# Shaping a minibinder for an ATP-binding cassette protein

The surface this binder covers is a hydrophobic patch of phenylalanine, leucine, proline and alanine, spread over a loop and the helix that follows it, with charged side chains around its edges. It belongs to our target, an ATP-binding cassette domain-containing protein from the Terrabacteria group.

Target sequence: MTLQLDGRITRGEFAIDVALSIGNEVLGITGPNGVGKTSILRVVAGLTSLSAGSLELSGAVLDSPTQDIFVKPEQRNVGMMFQDHSLLPFLTAEENIVFALRARGVRVRDARAVATNQLEAAGIGQYRSLLPHQLSGGQSQRVCLARALVGSPRVVLLDEPLSALDELARPLVRTNLRAALQQLDGPKIIVSHDSADIDALCDRVIAL

The starting binder, a helical protein of 77 residues: MDLPEFIEALMTANPLVVKHATGPAREEFERVGRRFYELVQAEDEDNEEELEELQAAIDAFAEFMSEDRLQDYLERR

The target's loop presents Leu88, Pro89 and Phe90, and its helix presents Glu95, Phe99, Arg102 and Ala103. The binder lays its first two helices across them. Every structure and outcome here is computed rather than measured, with each effect resting on how a prediction model rates the interface. Each trial alters the reference, meaning the best design so far, and is compared with it.

## 1. Position 5

Glu5, on the binder's first helix, forms a salt bridge with the target's Lys72 but also lies against the like-charged Glu74. What happens with methionine in place of Glu5?

Prediction: The design ranks about the same, and the reference stays. Methionine only grazes the target's Glu74. An attraction and a repulsion disappear together, so the two effects may cancel.

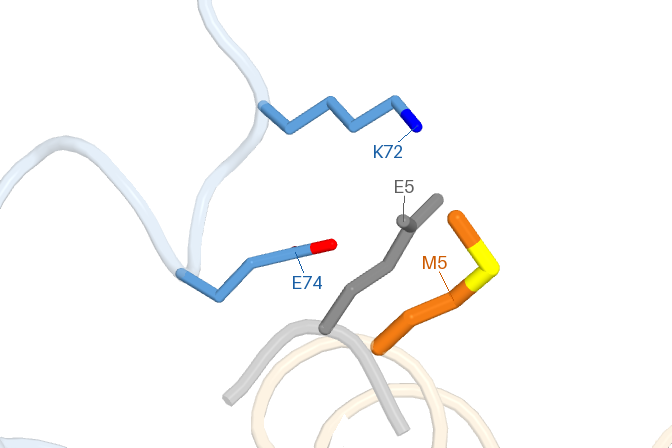
Methionine in place of Glu5, with the old side chain in gray, the new one in orange, and the target's Lys72 and Glu74 in blue. Each close-up shows one of several predicted models, with close polar atoms joined by dashes; some don't hold up in repeat predictions, and the text doesn't count them.

## 2. Position 75

On the binder's third helix, Glu75 has no lasting contact with the target. Does alanine in place of Glu75 matter?

Prediction: The ranking is essentially unchanged, and the replacement is set aside. Alanine makes no stable contact either, so the interface probably has little to gain or lose.

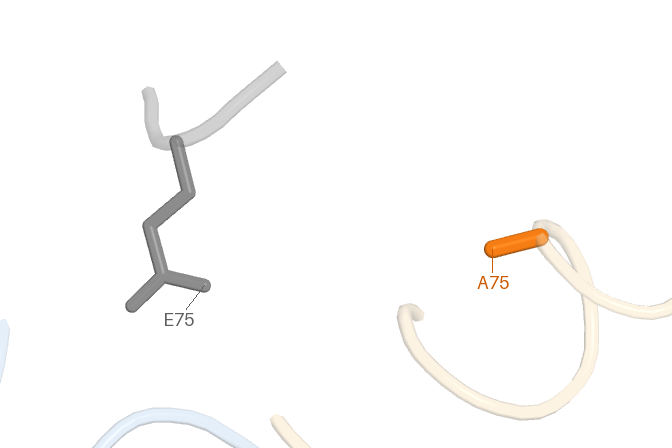
Alanine in place of Glu75, with the old binder overlaid on the new pose and no target residue near enough to draw.

## 3. Position 15

The binder's Pro15, in the first helix, rests against the target's Asp84. What would you expect from asparagine in place of Pro15?

Prediction: This design ranks better and becomes the reference. Asn15 makes a hydrogen bond to the target's His85. Its amide can donate and accept hydrogen bonds, as proline's ring cannot, which probably suits this polar stretch of the loop.

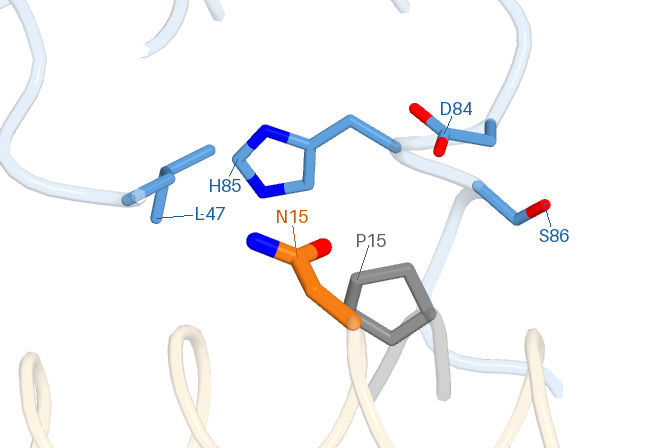
Asparagine in place of Pro15, with the old binder overlaid on the new pose, beside the target's Leu47, Asp84, His85 and Ser86.

## 4. Position 43

Glu43, in the loop after the binder's second helix, forms a salt bridge with the target's Arg102. How does lysine in place of Glu43 fare?

Prediction: It ranks worse, so glutamate stays. Lys43 hardly reaches Arg102, and the salt bridge is gone. Swapping an opposite charge for a like one is the likely cost.

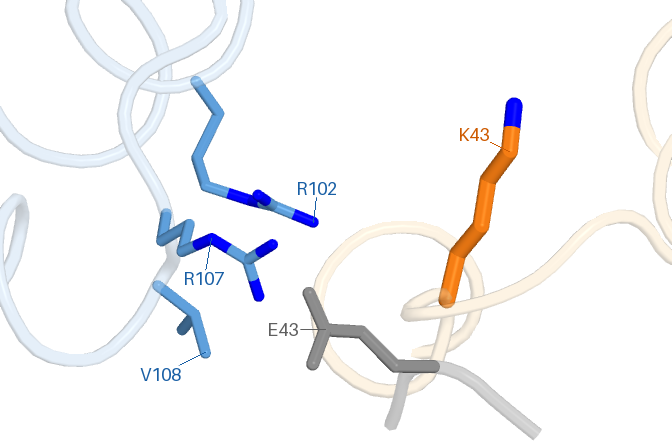
Lysine in place of Glu43, near the target's Arg102, Arg107 and Val108.

## 5. Position 43

Glutamine has nearly the shape of glutamate but no charge. Can glutamine in place of Glu43 serve as the partner of the target's Arg102?

Prediction: This variant also ranks worse and is dropped. Gln43 makes only glancing contact with Arg102. Since even a neutral look-alike falls short, the negative charge itself seems to matter.

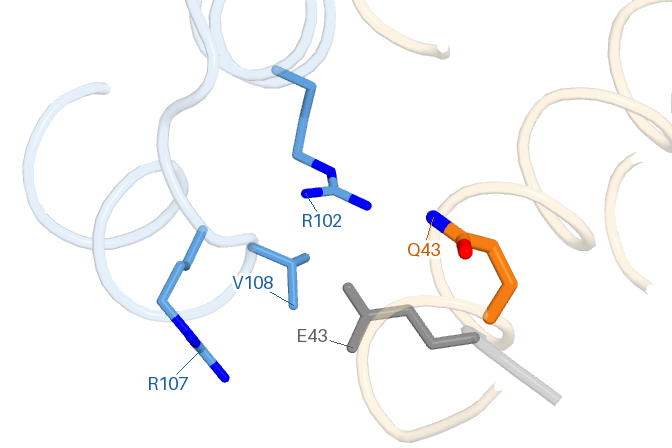
Glutamine in place of Glu43, with the target's Arg102, Arg107 and Val108.

## 6. Positions 34 and 37

On the binder's second helix, Arg34 lies against the target's Phe90, hydrogen bonds to its backbone and forms a salt bridge with Glu95. A turn away, the binder's Tyr37 touches the target's Leu91, Glu95 and Phe99. What follows from leucine in place of Arg34 together with asparagine in place of Tyr37?

Prediction: The pair ranks worse, and neither replacement is kept. Leu34 still touches Phe90 but cannot make arginine's polar interactions, while Asn37 keeps Leu91 and Phe99 and loses Glu95.

The effects spread. The binder's Glu30 leaves the target's Pro89, and its Gln41 and Glu43 lose their polar links to Arg102. In return, the binder's Val40 settles against Arg102 and Gln41 gains a backbone hydrogen bond with the target's Arg112. The lost polar interactions plausibly explain the result, but we cannot divide the cost between the replacements.

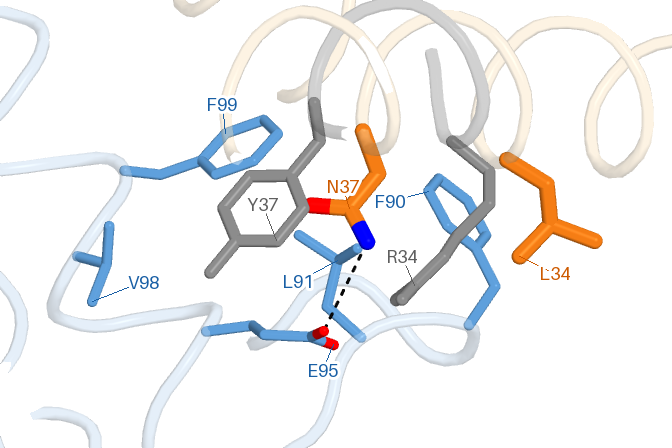
Leucine in place of Arg34 and asparagine in place of Tyr37, with the target's Phe90, Leu91, Glu95, Val98 and Phe99.

## 7. Position 43

Return to the binder's salt bridge with the target's Arg102. Arginine side chains can stack on one another despite their charge, so what does arginine in place of Glu43 do?

Prediction: The result ranks worse than the reference, which stands. Arg43 merely brushes Arg102. As with lysine and glutamine, the missing salt bridge is the simplest explanation.

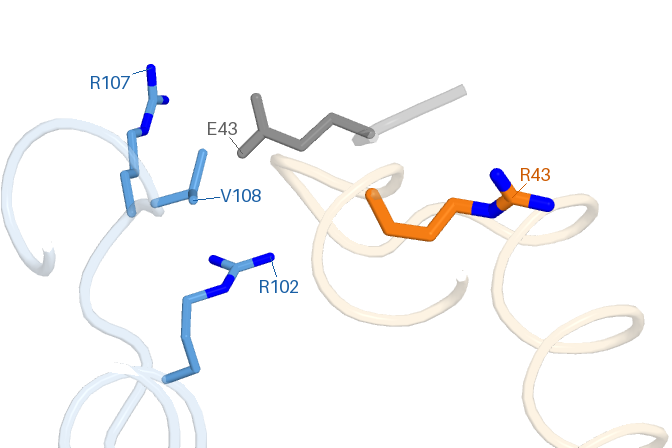
Arginine in place of Glu43, alongside the target's Arg102, Arg107 and Val108.

## 8. Positions 30 and 34

Glu30, on the binder's second helix, leans on the target's Pro89 and Phe90, next to where Arg34 engages Phe90 and Glu95. How do two more hydrophobic residues do here, tryptophan in place of Glu30 and methionine in place of Arg34?

Prediction: They rank far worse and are discarded. The binder can no longer be placed reliably, so there are no new contacts to read. Tryptophan may be too bulky, and methionine lacks arginine's charge and hydrogen bond donors; either or both could be responsible.

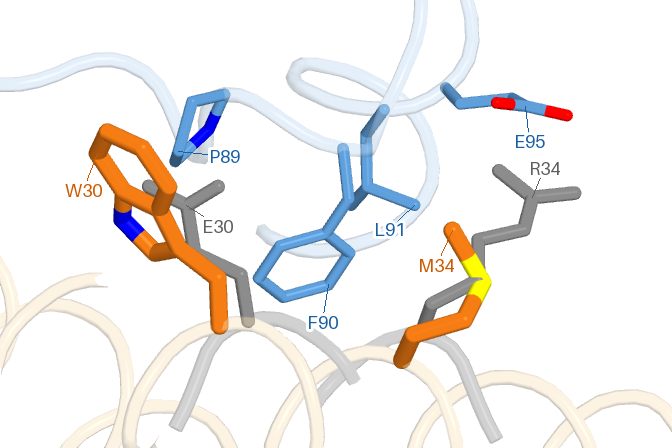
Tryptophan in place of Glu30 and methionine in place of Arg34, with the target's Pro89, Phe90, Leu91 and Glu95.

## 9. Position 30

Now consider the binder's Glu30 alone, resting on the target's Pro89 and Phe90. What changes with glutamine in place of Glu30?

Prediction: The two designs rank about level, so the reference keeps glutamate. Gln30 touches the same target residues. This position appears to contribute through its shape, with little need for a charge.

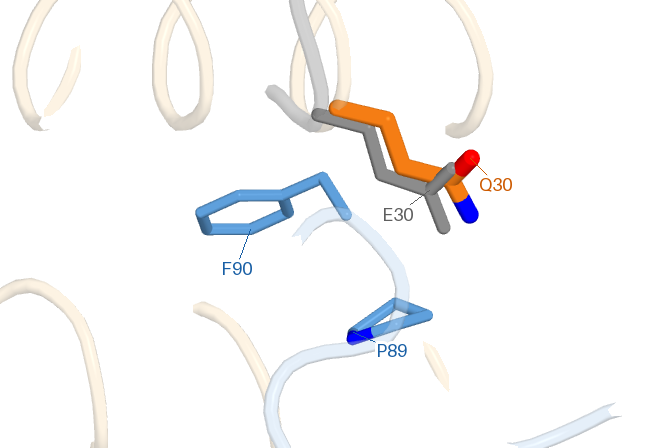
Glutamine in place of Glu30, beside the target's Pro89 and Phe90.

## 10. Positions 30 and 34

Between them, the binder's Glu30 and Arg34 cover the target's Pro89, Phe90 and Glu95. What about serine in place of Glu30 with glutamate in place of Arg34?

Prediction: The reference stays, as this combination ranks far worse. No dependable arrangement of the complex emerges. Glu34 would presumably face the like charge of Glu95, and serine may be too short to reach the loop. Every variant lacking Arg34 has ranked worse, though each carries a second replacement.

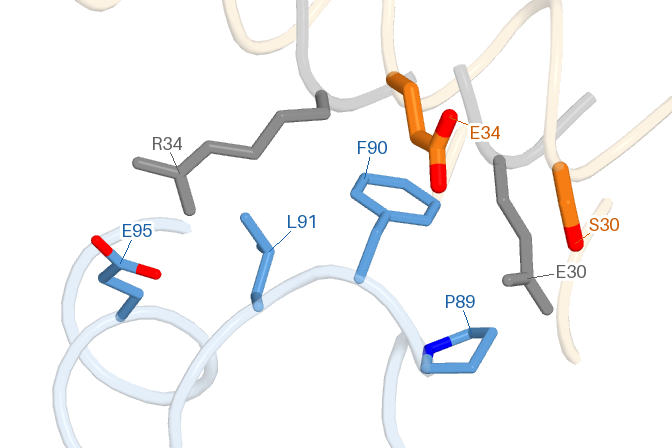
Serine in place of Glu30 and glutamate in place of Arg34, near the target's Pro89, Phe90, Leu91 and Glu95.

## 11. Position 10

Leu10, on the binder's first helix, nestles against the target's Phe90 and Phe99. How does the interface respond to glutamate in place of Leu10?

Prediction: Glutamate ranks far worse, and leucine is retained. The binder's position on the target becomes uncertain. A likely reason is that burying a carboxylate between aromatic rings strips away its water at a high cost.

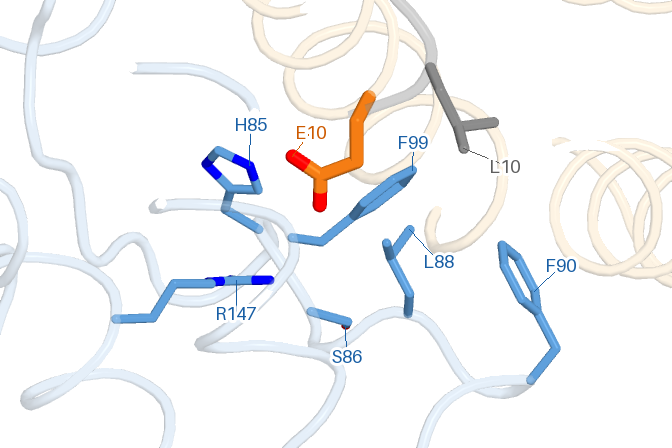
Glutamate in place of Leu10, with the variant overlaid on the earlier pose, among the target's His85, Ser86, Leu88, Phe90, Phe99 and Arg147.

## 12. Positions 15 and 43

The binder's Asn15 hydrogen bonds to the target's His85, and its Glu43 pairs with Arg102. Where does a design land with arginine in place of Asn15 and tyrosine in place of Glu43?

Prediction: It ranks worse and is not carried forward. Arg15 finds no steady partner, and Tyr43 scarcely meets Arg102. Losing Glu43 could be enough to explain this, so the separate effect of Arg15 is unknown.

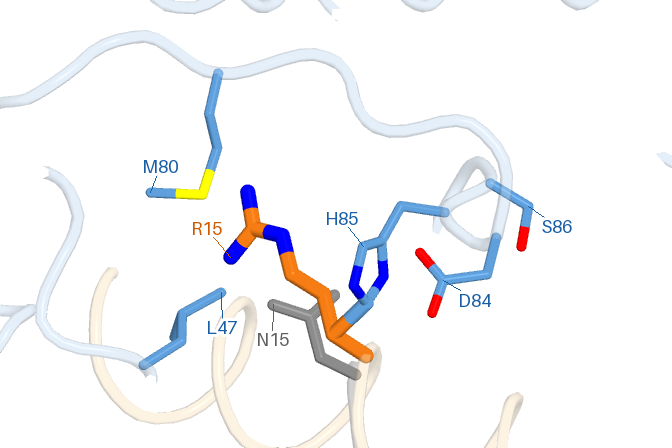
Arginine in place of Asn15, with the target's Leu47, Met80, Asp84, His85 and Ser86.

## 13. Position 9

Ala9 sits on the binder's first helix without any consistent target contact. Does lysine in place of Ala9 make a difference?

Prediction: The design ranks far better and is the new reference. Lys9 has no consistent contact either, although the binder's Glu8 now touches the target's Pro73, and Asn15 gains a hydrogen bond to the backbone of the target's Ser86. The contacts do not readily explain so large a gain. Perhaps a positive charge steadies this acidic helix or shifts how it sits.

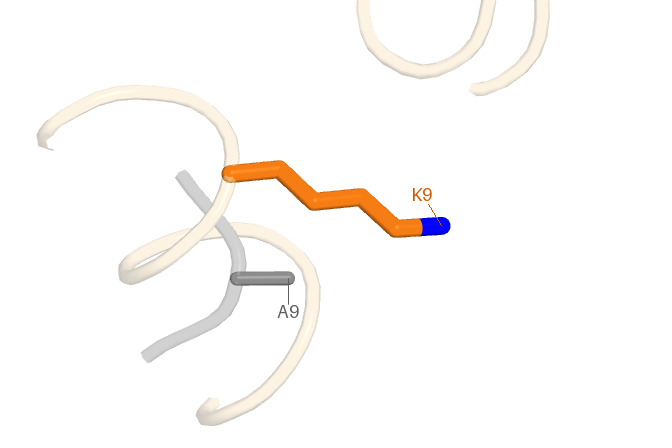
Lysine in place of Ala9, with no target residue close enough to be shown.

## 14. Positions 8 and 29

On the binder's first helix, Glu8 touches the target's Pro73 and Glu74; on its second, Phe29 meets Phe90. What comes of arginine in place of Glu8 plus tyrosine in place of Phe29?

Prediction: Together they rank better, and both enter the reference. Arg8 lies against the target's Glu74 and Ala103 and hydrogen bonds to the backbone of each. Tyr29 reaches Pro89 as well as Phe90.

Along the first helix, the binder's Lys9, Met11 and Thr12 gain contact with the target's Glu74, Ala100 and Pro73, respectively. Its Leu3, Leu10 and Met11 lose contact with the target's Arg102, Phe99 and His85, in that order. A positive side chain probably suits the surroundings of Glu74, and tyrosine may cover the loop more fully, but neither replacement is tested alone.

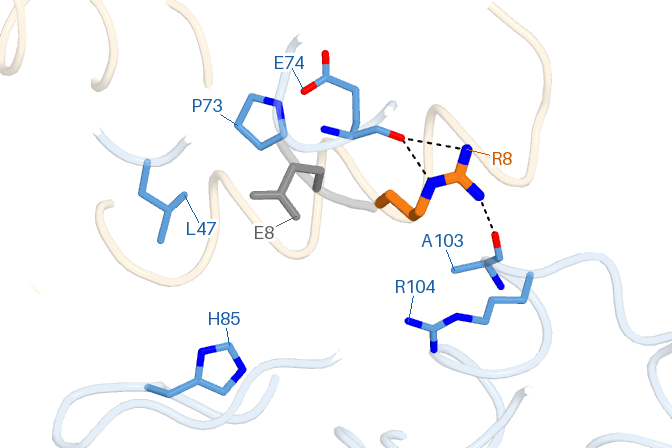
Arginine in place of Glu8, with the target's Leu47, Pro73, Glu74, His85, Ala103 and Arg104.

## 15. Position 14

Asn14, on the binder's first helix, hydrogen bonds to the backbone of the target's Ser86 and Leu87 and touches Leu88. What do you expect from leucine in place of Asn14?

Prediction: Asparagine stays, because leucine ranks far worse. Leu14 touches the target's Phe90, but the backbone hydrogen bonds are gone. Elsewhere, the binder's Pro4, Met11 and Lys19 pick up the target's Gly105, Phe99 and Asp84, respectively, while Glu30 loses Pro89. The added contact apparently cannot make up for an amide matched to the loop's backbone.

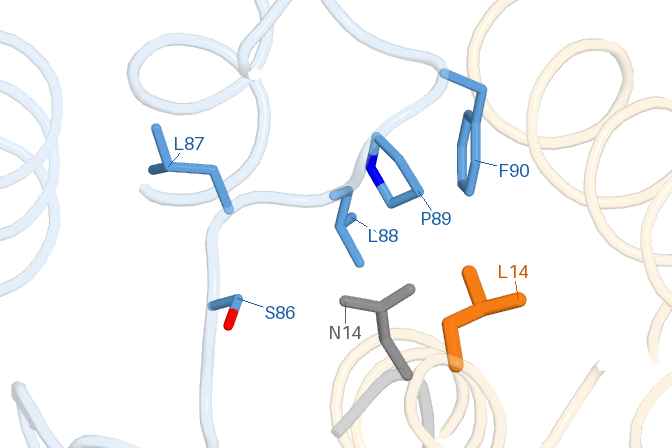
Leucine in place of Asn14, beside the target's Ser86, Leu87, Leu88, Pro89 and Phe90.

## What this target wants from a binder

The best design overall comes from trial 14 and carries Arg8, Lys9, Asn15 and Tyr29. It ranks far better than the start, and its interface is predicted with confidence.

Final sequence: MDLPEFIRKLMTANNLVVKHATGPAREEYERVGRRFYELVQAEDEDNEEELEELQAAIDAFAEFMSEDRLQDYLERR

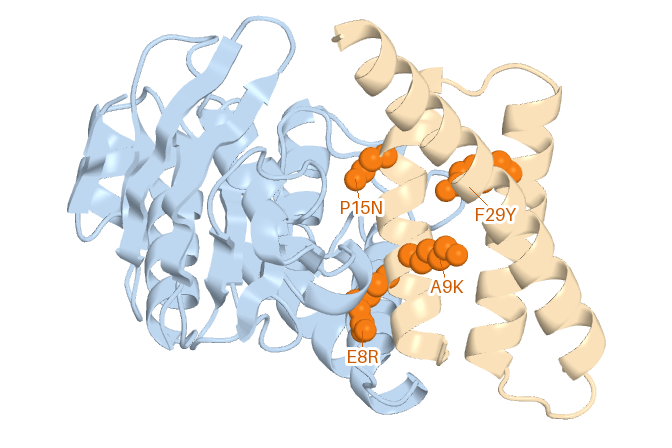
The whole final complex, with the target in pale blue, the binder in pale orange, and side chains that differ from the start as orange spheres.

The predictions favor a nonpolar center. The binder's Ile7, Phe36, Tyr37 and Val40 gather on the target's Phe99, while Tyr29 and Glu30 cover Pro89 and Phe90; glutamine serves about as well at position 30. Leucine is much preferred to glutamate at position 10, although Leu10 is not among the final design's steady contacts.

Along the target's loop from His85 to Leu87, they favor small hydrogen-bonding amides at binder positions 14 and 15. Around the edge, they favor complementary charges: a negative side chain at binder position 43 for the target's Arg102 and, on the evidence of paired replacements only, arginine at 34 for Glu95 and arginine at 8 near Glu74, the latter alongside Tyr29. Lysine at binder position 9 brings a large predicted gain whose cause remains uncertain.

The changes to avoid, by these predictions, are placing an acid among the target's phenylalanines, removing the negative charge opposite Arg102, replacing the binder's Arg34 along with its neighbors, and trading the hydrogen bonds of Asn14 for hydrophobic contact.